The starting design is a 78-residue minibinder set against a cell wall hydrolase from Aurantimonas coralicida, or possibly one domain of it.

Target: MKITAPDIEVLARTVYGEARGESALGKLAVAWVVVNRAKRARSGLAAACLKSIHFSCWNNARANDANQLAMMTADLSDPVFARCVIAALQAAHGLAPDPTGGARHYHALGVRPRWARGKSYETIGRHRFYRGID

Starting design: MIKKDFKIDPKRYKKFQKIAKKYGLPEDIVEDLFEIFKLFANAKFSGKDEDEKDATFEKFLLEFFTVFGEELKERKKR

The predicted pose of the binder on its target:
Amino acid sequence: MKITAPDIEVLARTVYGEARGESALGKLAVAWVVVNRAKRARSGLAAACLKSIHFSCWNNARANDANQLAMMTADLSDPVFARCVIAALQAAHGLAPDPTGGARHYHALGVRPRWARGKSYETIGRHRFYRGID
Amino acid sequence: MIKKDFKIDPKRYKKFQKIAKKYGLPEDIVEDLFEIFKLFANAKFSGKDEDEKDATFEKFLLEFFTVFGEELKERKKR
């Protein structure tokens, strides 16, 4: 899988929008889910991020302008965003092990999706990560 | 609307290449770090002078190597 700087930017902004309040491990976990999705789809990393963003983060921009603006405007002078870039680099380049064991799905603890019913998961921070869901 | 005018100082680039090699990072990781910073500098830092951009880049690289160095220590314990 070829990794480019725009791939890392989109991934880092996805992590920021999904997990900026999480620990370094929680940020890494979300970044790895996107990498695992990209590998499954046999797509570039940017393509996998854009699909996810179009159905979650980017569509939510109209409903939560302040949060989405922060995601789009953050830069490396923001230490939280810098940690998201680091997590993106770690997952994209395999520089840290996948803490989810290959998960391609996750949800926040306050959500109960039907696809998650009866499935095994790993809890990292405030998210549940699921392996083997397709 | 962001200009692609930021250029990395060649002395700084060589310094960080040596650090990356010391930690066993592939050379392309340093190139990715540089290209990522150029994207952020051109997209977001357009109003900052070159000294502020360089300081931000150096701070980011130091943080990255700190995190990566901690990860390498954990791998050696295993």

The binder's second and third helices lie across a largely hydrophobic patch, including the target's Leu76, Ile86 and Leu89, with target Asp75, Arg83 and His93 around the rim. Every structure and outcome we discuss is a prediction, with no experimental affinity data behind it. Mutations are always in the binder, and the residues they touch belong to the target.

## Position 63

We begin with Glu63 to Lys. The glutamate touches target Ile86 and forms a salt bridge with Arg83. The prediction: a worse binder. No reliable pose emerges, plausibly because a positive charge now faces the arginine.

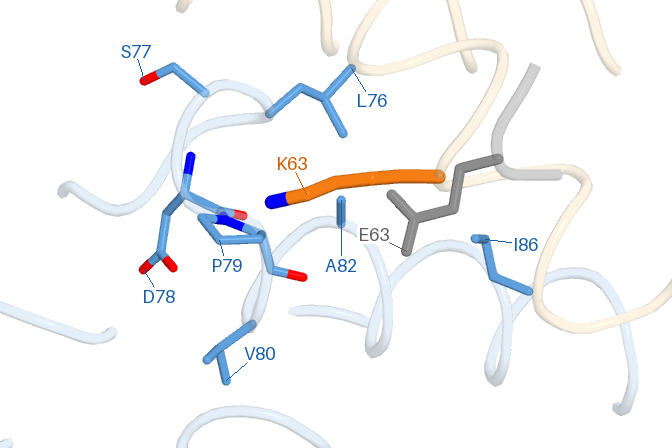
Glu63 to Lys, overlaid on the earlier pose near target Pro79, Ala82 and Ile86, with the old side chain gray, the new one orange and target residues blue. In every panel, a dashed line is a polar contact in that particular model; the description keeps to bonds found in a majority of the models.

## Positions 45, 63 and 64

Next come Phe45 to Ile, Glu63 to Pro and Phe64 to Ala. Besides the glutamate's bridge, Phe45 meets target Asp75 and Leu76, and Phe64 covers Ile86, Leu89 and Leu95. Predicted recognition of the target is poorer, and placement is uncertain. Proline may disrupt the helix and alanine may leave a hollow, but we cannot separate the effects.

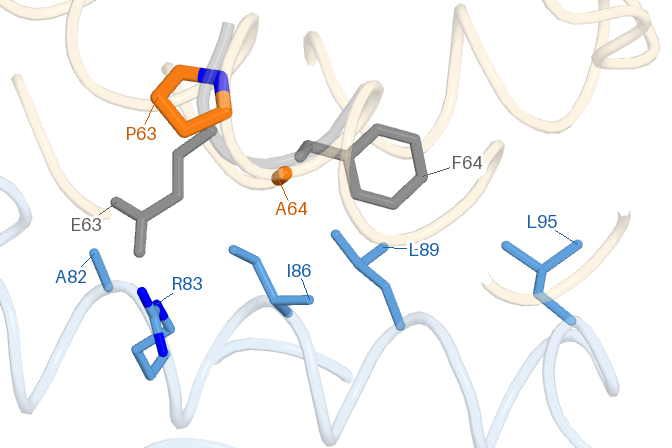
Phe64 to Ala and Glu63 to Pro, overlaid on the earlier pose beside target Arg83, Ile86 and Leu89.

## Position 44

Lys44 to Ala shortens a side chain resting against target Asp75. This design is predicted to perform worse than the best design so far. It finds no dependable pose, suggesting that the lysine's reach or charge matters beside that acid.

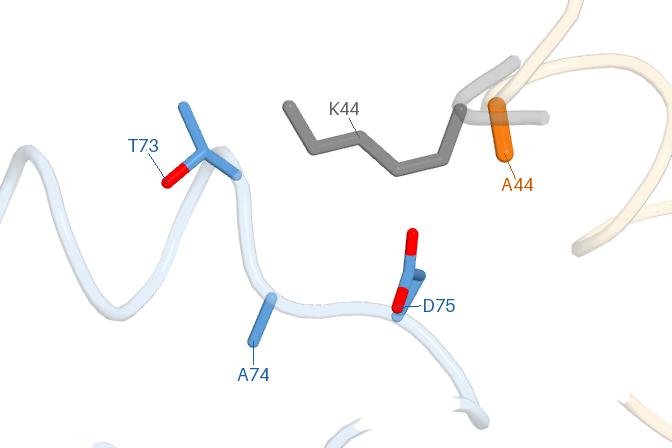
Lys44 to Ala, with target Thr73, Ala74 and Asp75.

## Positions 44 and 60

Now take Lys44 to Tyr, beside target Asp75, with Phe60 to Tyr, on Leu76, Val85 and Ile86. Together: a worse predicted binder, with no clear placement. Losing the charge or pushing a hydroxyl among hydrophobic residues could each be responsible.

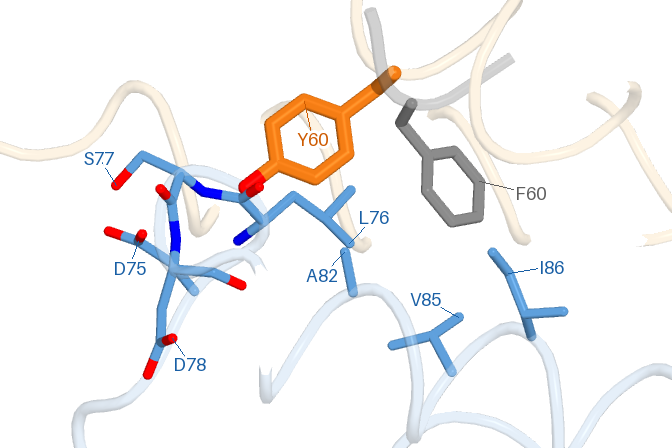
Phe60 to Tyr, overlaid on the earlier pose near target Leu76, Val85 and Ile86.

## Positions 2, 40, 44 and 75

This design combines Ile2 to Val, Phe40 to Leu, Lys44 to Ala and Arg75 to Leu. Ile2 has no steady partner, Phe40 touches target Glu9, Leu76, Phe81 and Val85, Lys44 meets Asp75, and Arg75 hydrogen-bonds to the Leu95 backbone. Computed recognition is poorer, and the pose unresolved. Lys44 to Ala fares worse alone, so we learn little about its companions.

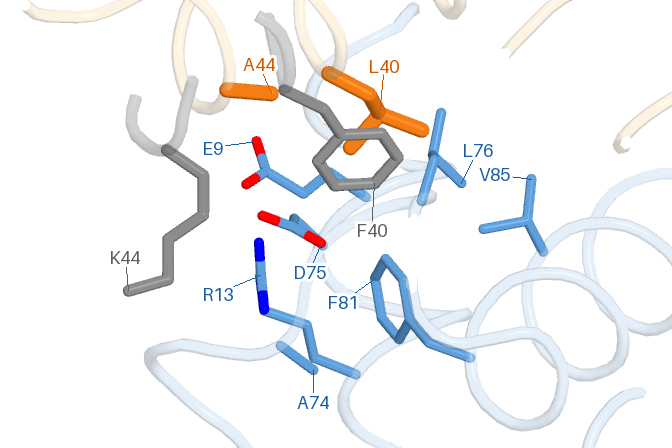
Phe40 to Leu and Lys44 to Ala, with target Glu9, Asp75, Leu76 and Phe81.

## Positions 37 and 71

Phe37 to Leu and Glu71 to Asp shorten residues touching target Leu76 and Ala96, respectively. The design is expected to perform worse than the best so far. Without a trustworthy pose, lost coverage of Leu76 is only a guess.

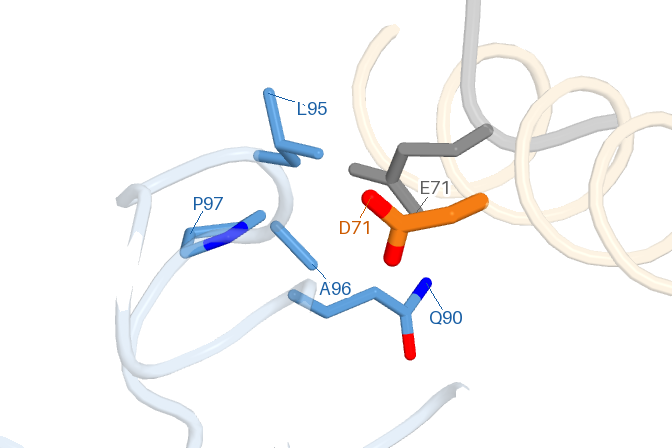
Glu71 to Asp, with target Gln90, Leu95 and Ala96.

## Positions 45, 64 and 75

Consider Phe45 to His, Phe64 to Trp and Arg75 to Leu. The originals touch target Asp75 and Leu76, the patch around Leu89, and the Leu95 backbone, respectively. The prediction: a worse binder, without a settled pose. Tryptophan may crowd the patch, though either companion could contribute.

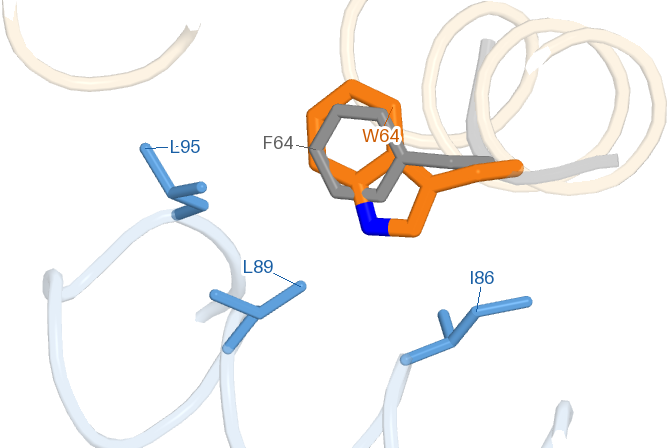
Phe64 to Trp, with target Ile86, Leu89 and Leu95.

## Positions 32, 35 and 71

Here we have Asp32 to Thr, Glu35 to Gly and Glu71 to Asp. Asp32 hydrogen-bonds to target His93, Glu35 grazes Ala5, and Glu71 touches Ala96. Predicted recognition is better, and we carry all three forward.

Thr32 keeps the hydrogen bond and adds contact with target Ile8, while Gly35 still only grazes Ala5. Asp71 hydrogen-bonds to Gln90 and touches Leu95 and Ala96. Threonine's hydroxyl and methyl may suit this half-polar edge, though the credit is shared.

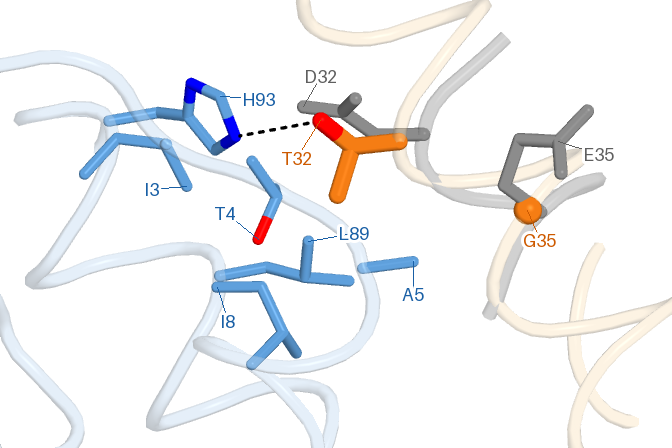
Asp32 to Thr and Glu35 to Gly, with target Ala5, Ile8 and His93.

## Positions 29, 36, 39 and 40

The mutations are Ile29 to Thr, Ile36 to Val, Leu39 to Ile and Phe40 to Leu. Ile29 touches target His93 and Leu95; Ile36, Ala5, Ile8 and Leu89; Leu39, Glu9; and Phe40, Glu9, Asp75, Leu76 and Phe81. The design is predicted to outperform the best so far, and replaces it.

Thr29 keeps target His93, Val36 meets Ile8 and Glu9, Ile39 reaches Ala5 and Pro6, and Leu40 keeps all but Asp75. Perhaps a slimmer face lets this helix seat more comfortably.

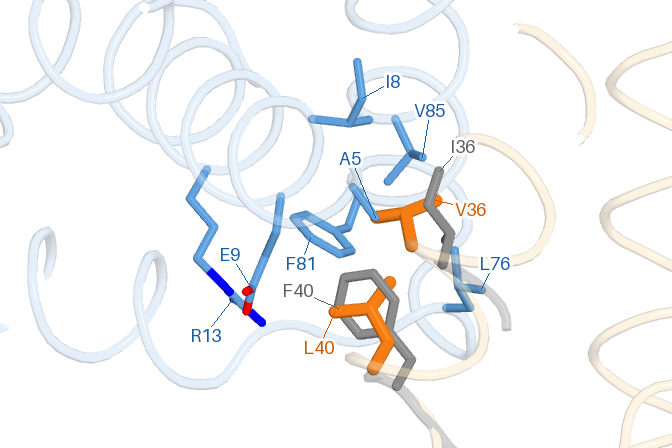
Phe40 to Leu and Ile36 to Val, with target Ile8, Glu9, Leu76 and Phe81.

## Positions 32 and 40

Thr32 to Val removes the hydroxyl bonded to target His93, and Leu40 to His changes the residue against Glu9, Leu76 and Phe81. The prediction: a far worse binder.

The pose shifts. Val32 leaves His93 for target Ala5 and Ile8. His40 hydrogen-bonds to Glu9 and Arg13, but both it and binder Phe37 lose Leu76. The new polar contacts apparently cannot repay these losses.

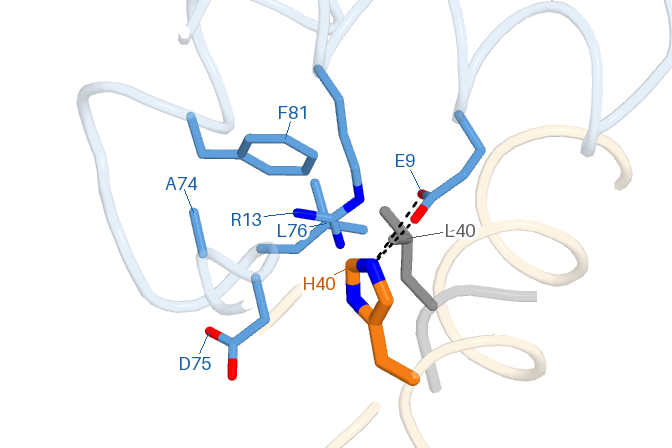
Leu40 to His, with target Glu9, Arg13, Leu76 and Phe81.

## Position 75

Now Arg75 to Leu comes alone, the arginine having no steady contact at this stage. Computed recognition is better, and we keep the mutation.

The binder shifts, placing Leu75 against target Ala24, Leu25 and Leu28, while binder Thr29 gains a hydrogen bond to His93. Leucine probably suits that nonpolar patch better than a charge does. It also appeared in two poorer designs, so an outcome for a group is no verdict on each member.

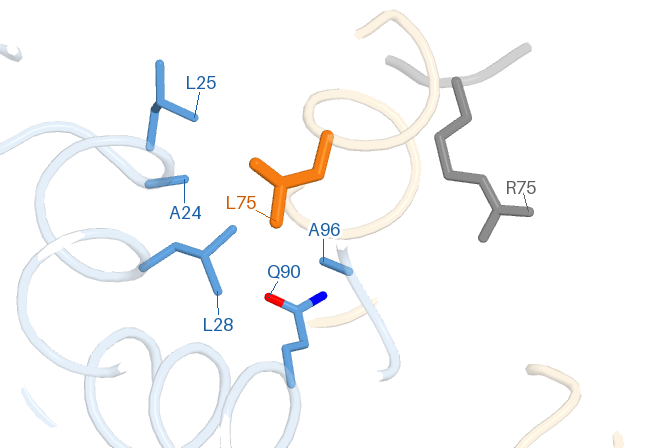
Arg75 to Leu, with the old binder overlaid on the new pose beside target Ala24, Leu25 and Leu28.

## Positions 32, 60 and 71

Next are Thr32 to Asn, Phe60 to Tyr and Asp71 to Glu. Thr32 meets target Ile8 and His93, Phe60 meets Leu76 and Ser77, and Asp71 now bridges to Arg83 and touches Ala24. The design is predicted to perform far worse than the best so far, with no credible pose. Tyr60 is a recurring suspect, but is never tested alone.

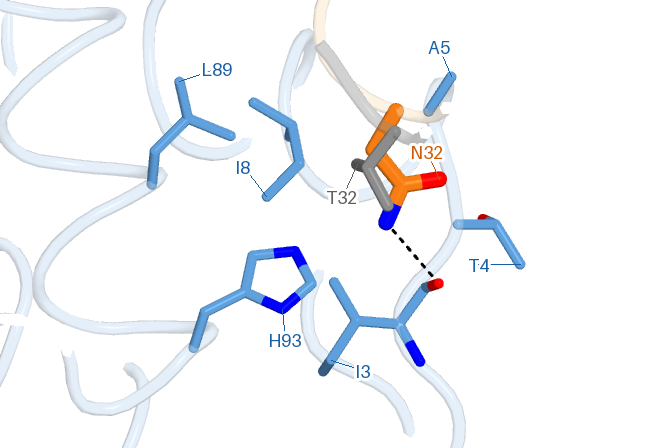
Thr32 to Asn, with target Ile8, Leu89 and His93.

## Positions 28, 40 and 78

Take Asp28 to Ala, Leu40 to Val and Arg78 to His. Asp28 brushes target His93, Leu40 meets Glu9, Leu76 and Phe81, and Arg78 touches Leu25. The prediction: essentially no change in binding, so the best design so far stands. Each replacement keeps its partners, suggesting that position 40 tolerates a smaller hydrophobic residue.

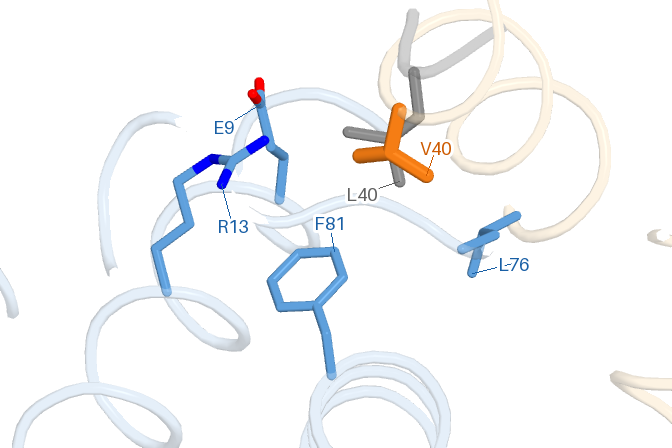
Leu40 to Val, with target Glu9, Leu76 and Phe81.

## Positions 37 and 71 again

Phe37 to Leu, on target Leu76, returns with Asp71 to Trp, at the Arg83 bridge. Predicted recognition is far poorer, and placement unreliable. Tryptophan cannot form that salt bridge, a plausible cost, although Leu37 may contribute too.

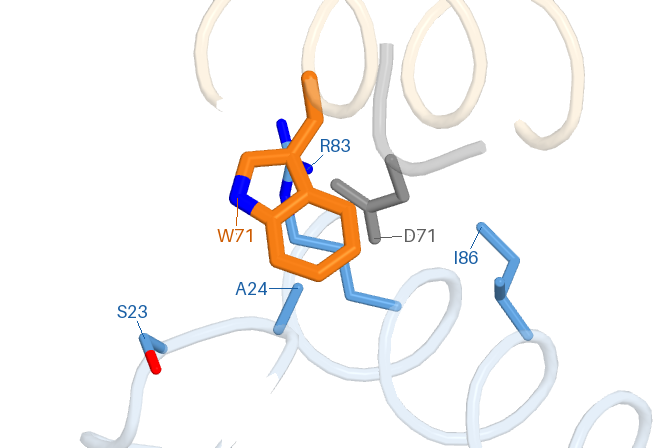
Asp71 to Trp, overlaid on the earlier pose near target Ala24, Arg83 and Ile86.

## Positions 28 and 56

Asp28 to Glu lengthens a residue skimming target His93, and Thr56 to Ile changes one with no steady contact. The design is predicted to perform better than the best so far, and both mutations stay.

Glu28 still skims His93 and Ile56 finds no regular partner, while binder Thr32 trades its His93 hydrogen bond for packing. These contacts do not explain the gain.

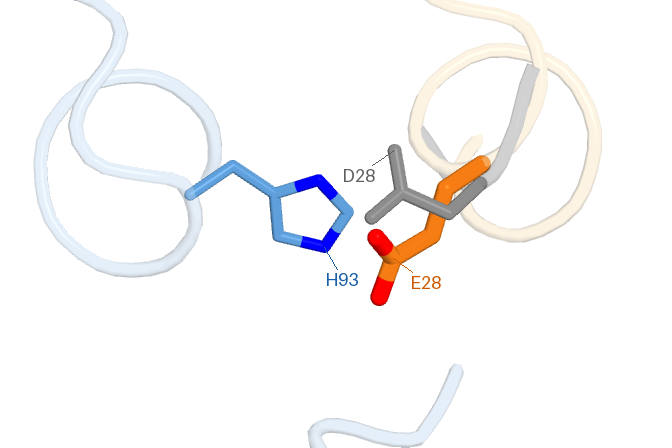
Asp28 to Glu, with target His93.

## Position 33

Leu33 to Ile swaps isomers against target Leu89. The prediction: a far worse binder. Ile33 still touches Leu89, but binder Phe64 and Val67 change partners. Branching nearer the backbone may disturb how the helices pack, an effect that keeping the same contact would conceal.

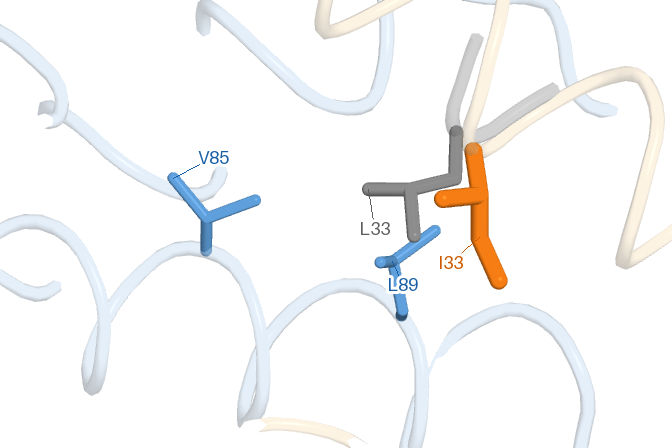
Leu33 to Ile, with target Val85 and Leu89.

## Positions 38 and 71

Lys38 to Leu alters a residue with no steady partner, and Asp71 to Glu lengthens the acid touching target Ala24, Arg83 and Ile86. Computed recognition is better, and we keep both.

Glu71 leaves Ala24 but retains Ile86 and the Arg83 bridge, which binder Glu74 now joins. Leu38 makes no lasting contact. The paired acids may explain the gain, though neither mutation is isolated.

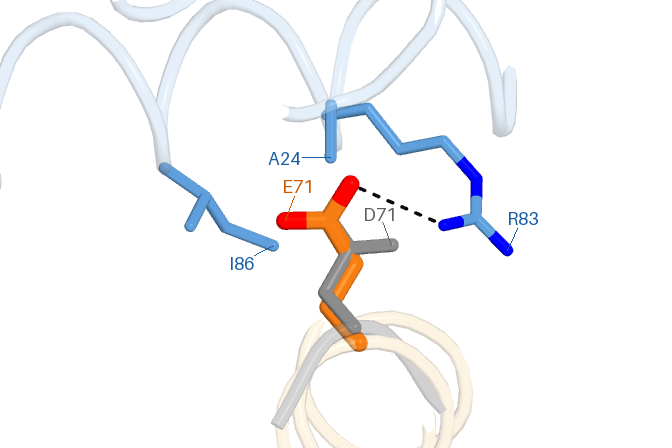
Asp71 to Glu, with target Ala24, Arg83 and Ile86.

## Positions 44, 59, 67 and 70

This design has Lys44 to Tyr, Lys59 to Leu, Val67 to Ile and Glu70 to Lys. Lys44 bridges to target Asp75, Val67 touches Pro79, Ala82 and Arg83, and Lys59 and Glu70 graze Ser77 and Arg83, respectively. It is predicted to perform far worse than the best so far.

The pose moves. Tyr44 hydrogen-bonds to target Asp75 and Ser77, Ile67 meets Pro79 and Ile86, and Leu59 and Lys70 lack steady partners. Losing the salt bridges from binder positions 44 and 74 probably contributes.

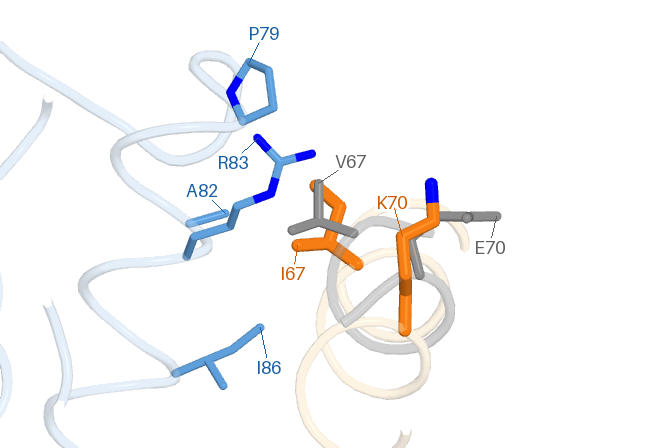
Val67 to Ile and Glu70 to Lys, with target Pro79, Ala82, Arg83 and Ile86.

## What the target wants

The overall best is the design that introduced Leu38 and restored Glu71. It is predicted to bind far better than the start, with a confidently modelled interface.

Final design: MIKKDFKIDPKRYKKFQKIAKKYGLPEETVETLFGVFLILANAKFSGKDEDEKDAIFEKFLLEFFTVFGEELKELKKR

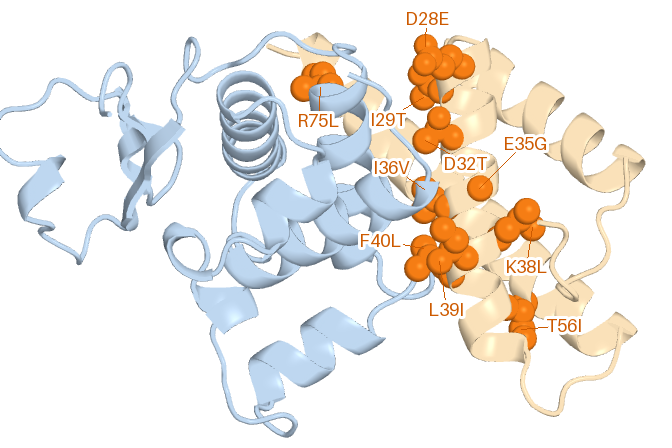
The whole final complex, with the target pale blue, the binder pale orange and side chains that differ from the start as orange spheres.

The predictions favor a hydrophobic center. Binder Phe37, Leu40 and Phe60 cover target Leu76, binder Phe64 and Phe68 meet Ile86, and binder Leu33 sits on Leu89. Compact binder residues, Val36 and Ile39, suit the target helix around Ala5. Leucine is favored over arginine at binder position 75, although its contacts are not steady in the final model.

At the rim, the predictions favor complementary chemistry: binder Lys44 opposite target Asp75, binder Glu71 and Glu74 opposite Arg83, and small polar threonines at 29 and 32 beside His93.

The clearest things to avoid, each tested alone, are isoleucine at 33, alanine at 44 and, in the starting pose, lysine at 63. Histidine at 40, tyrosine at 44 or 60, leucine at 37 and tryptophan at 71 appear only in poorer combinations, so the predictions argue against them more tentatively.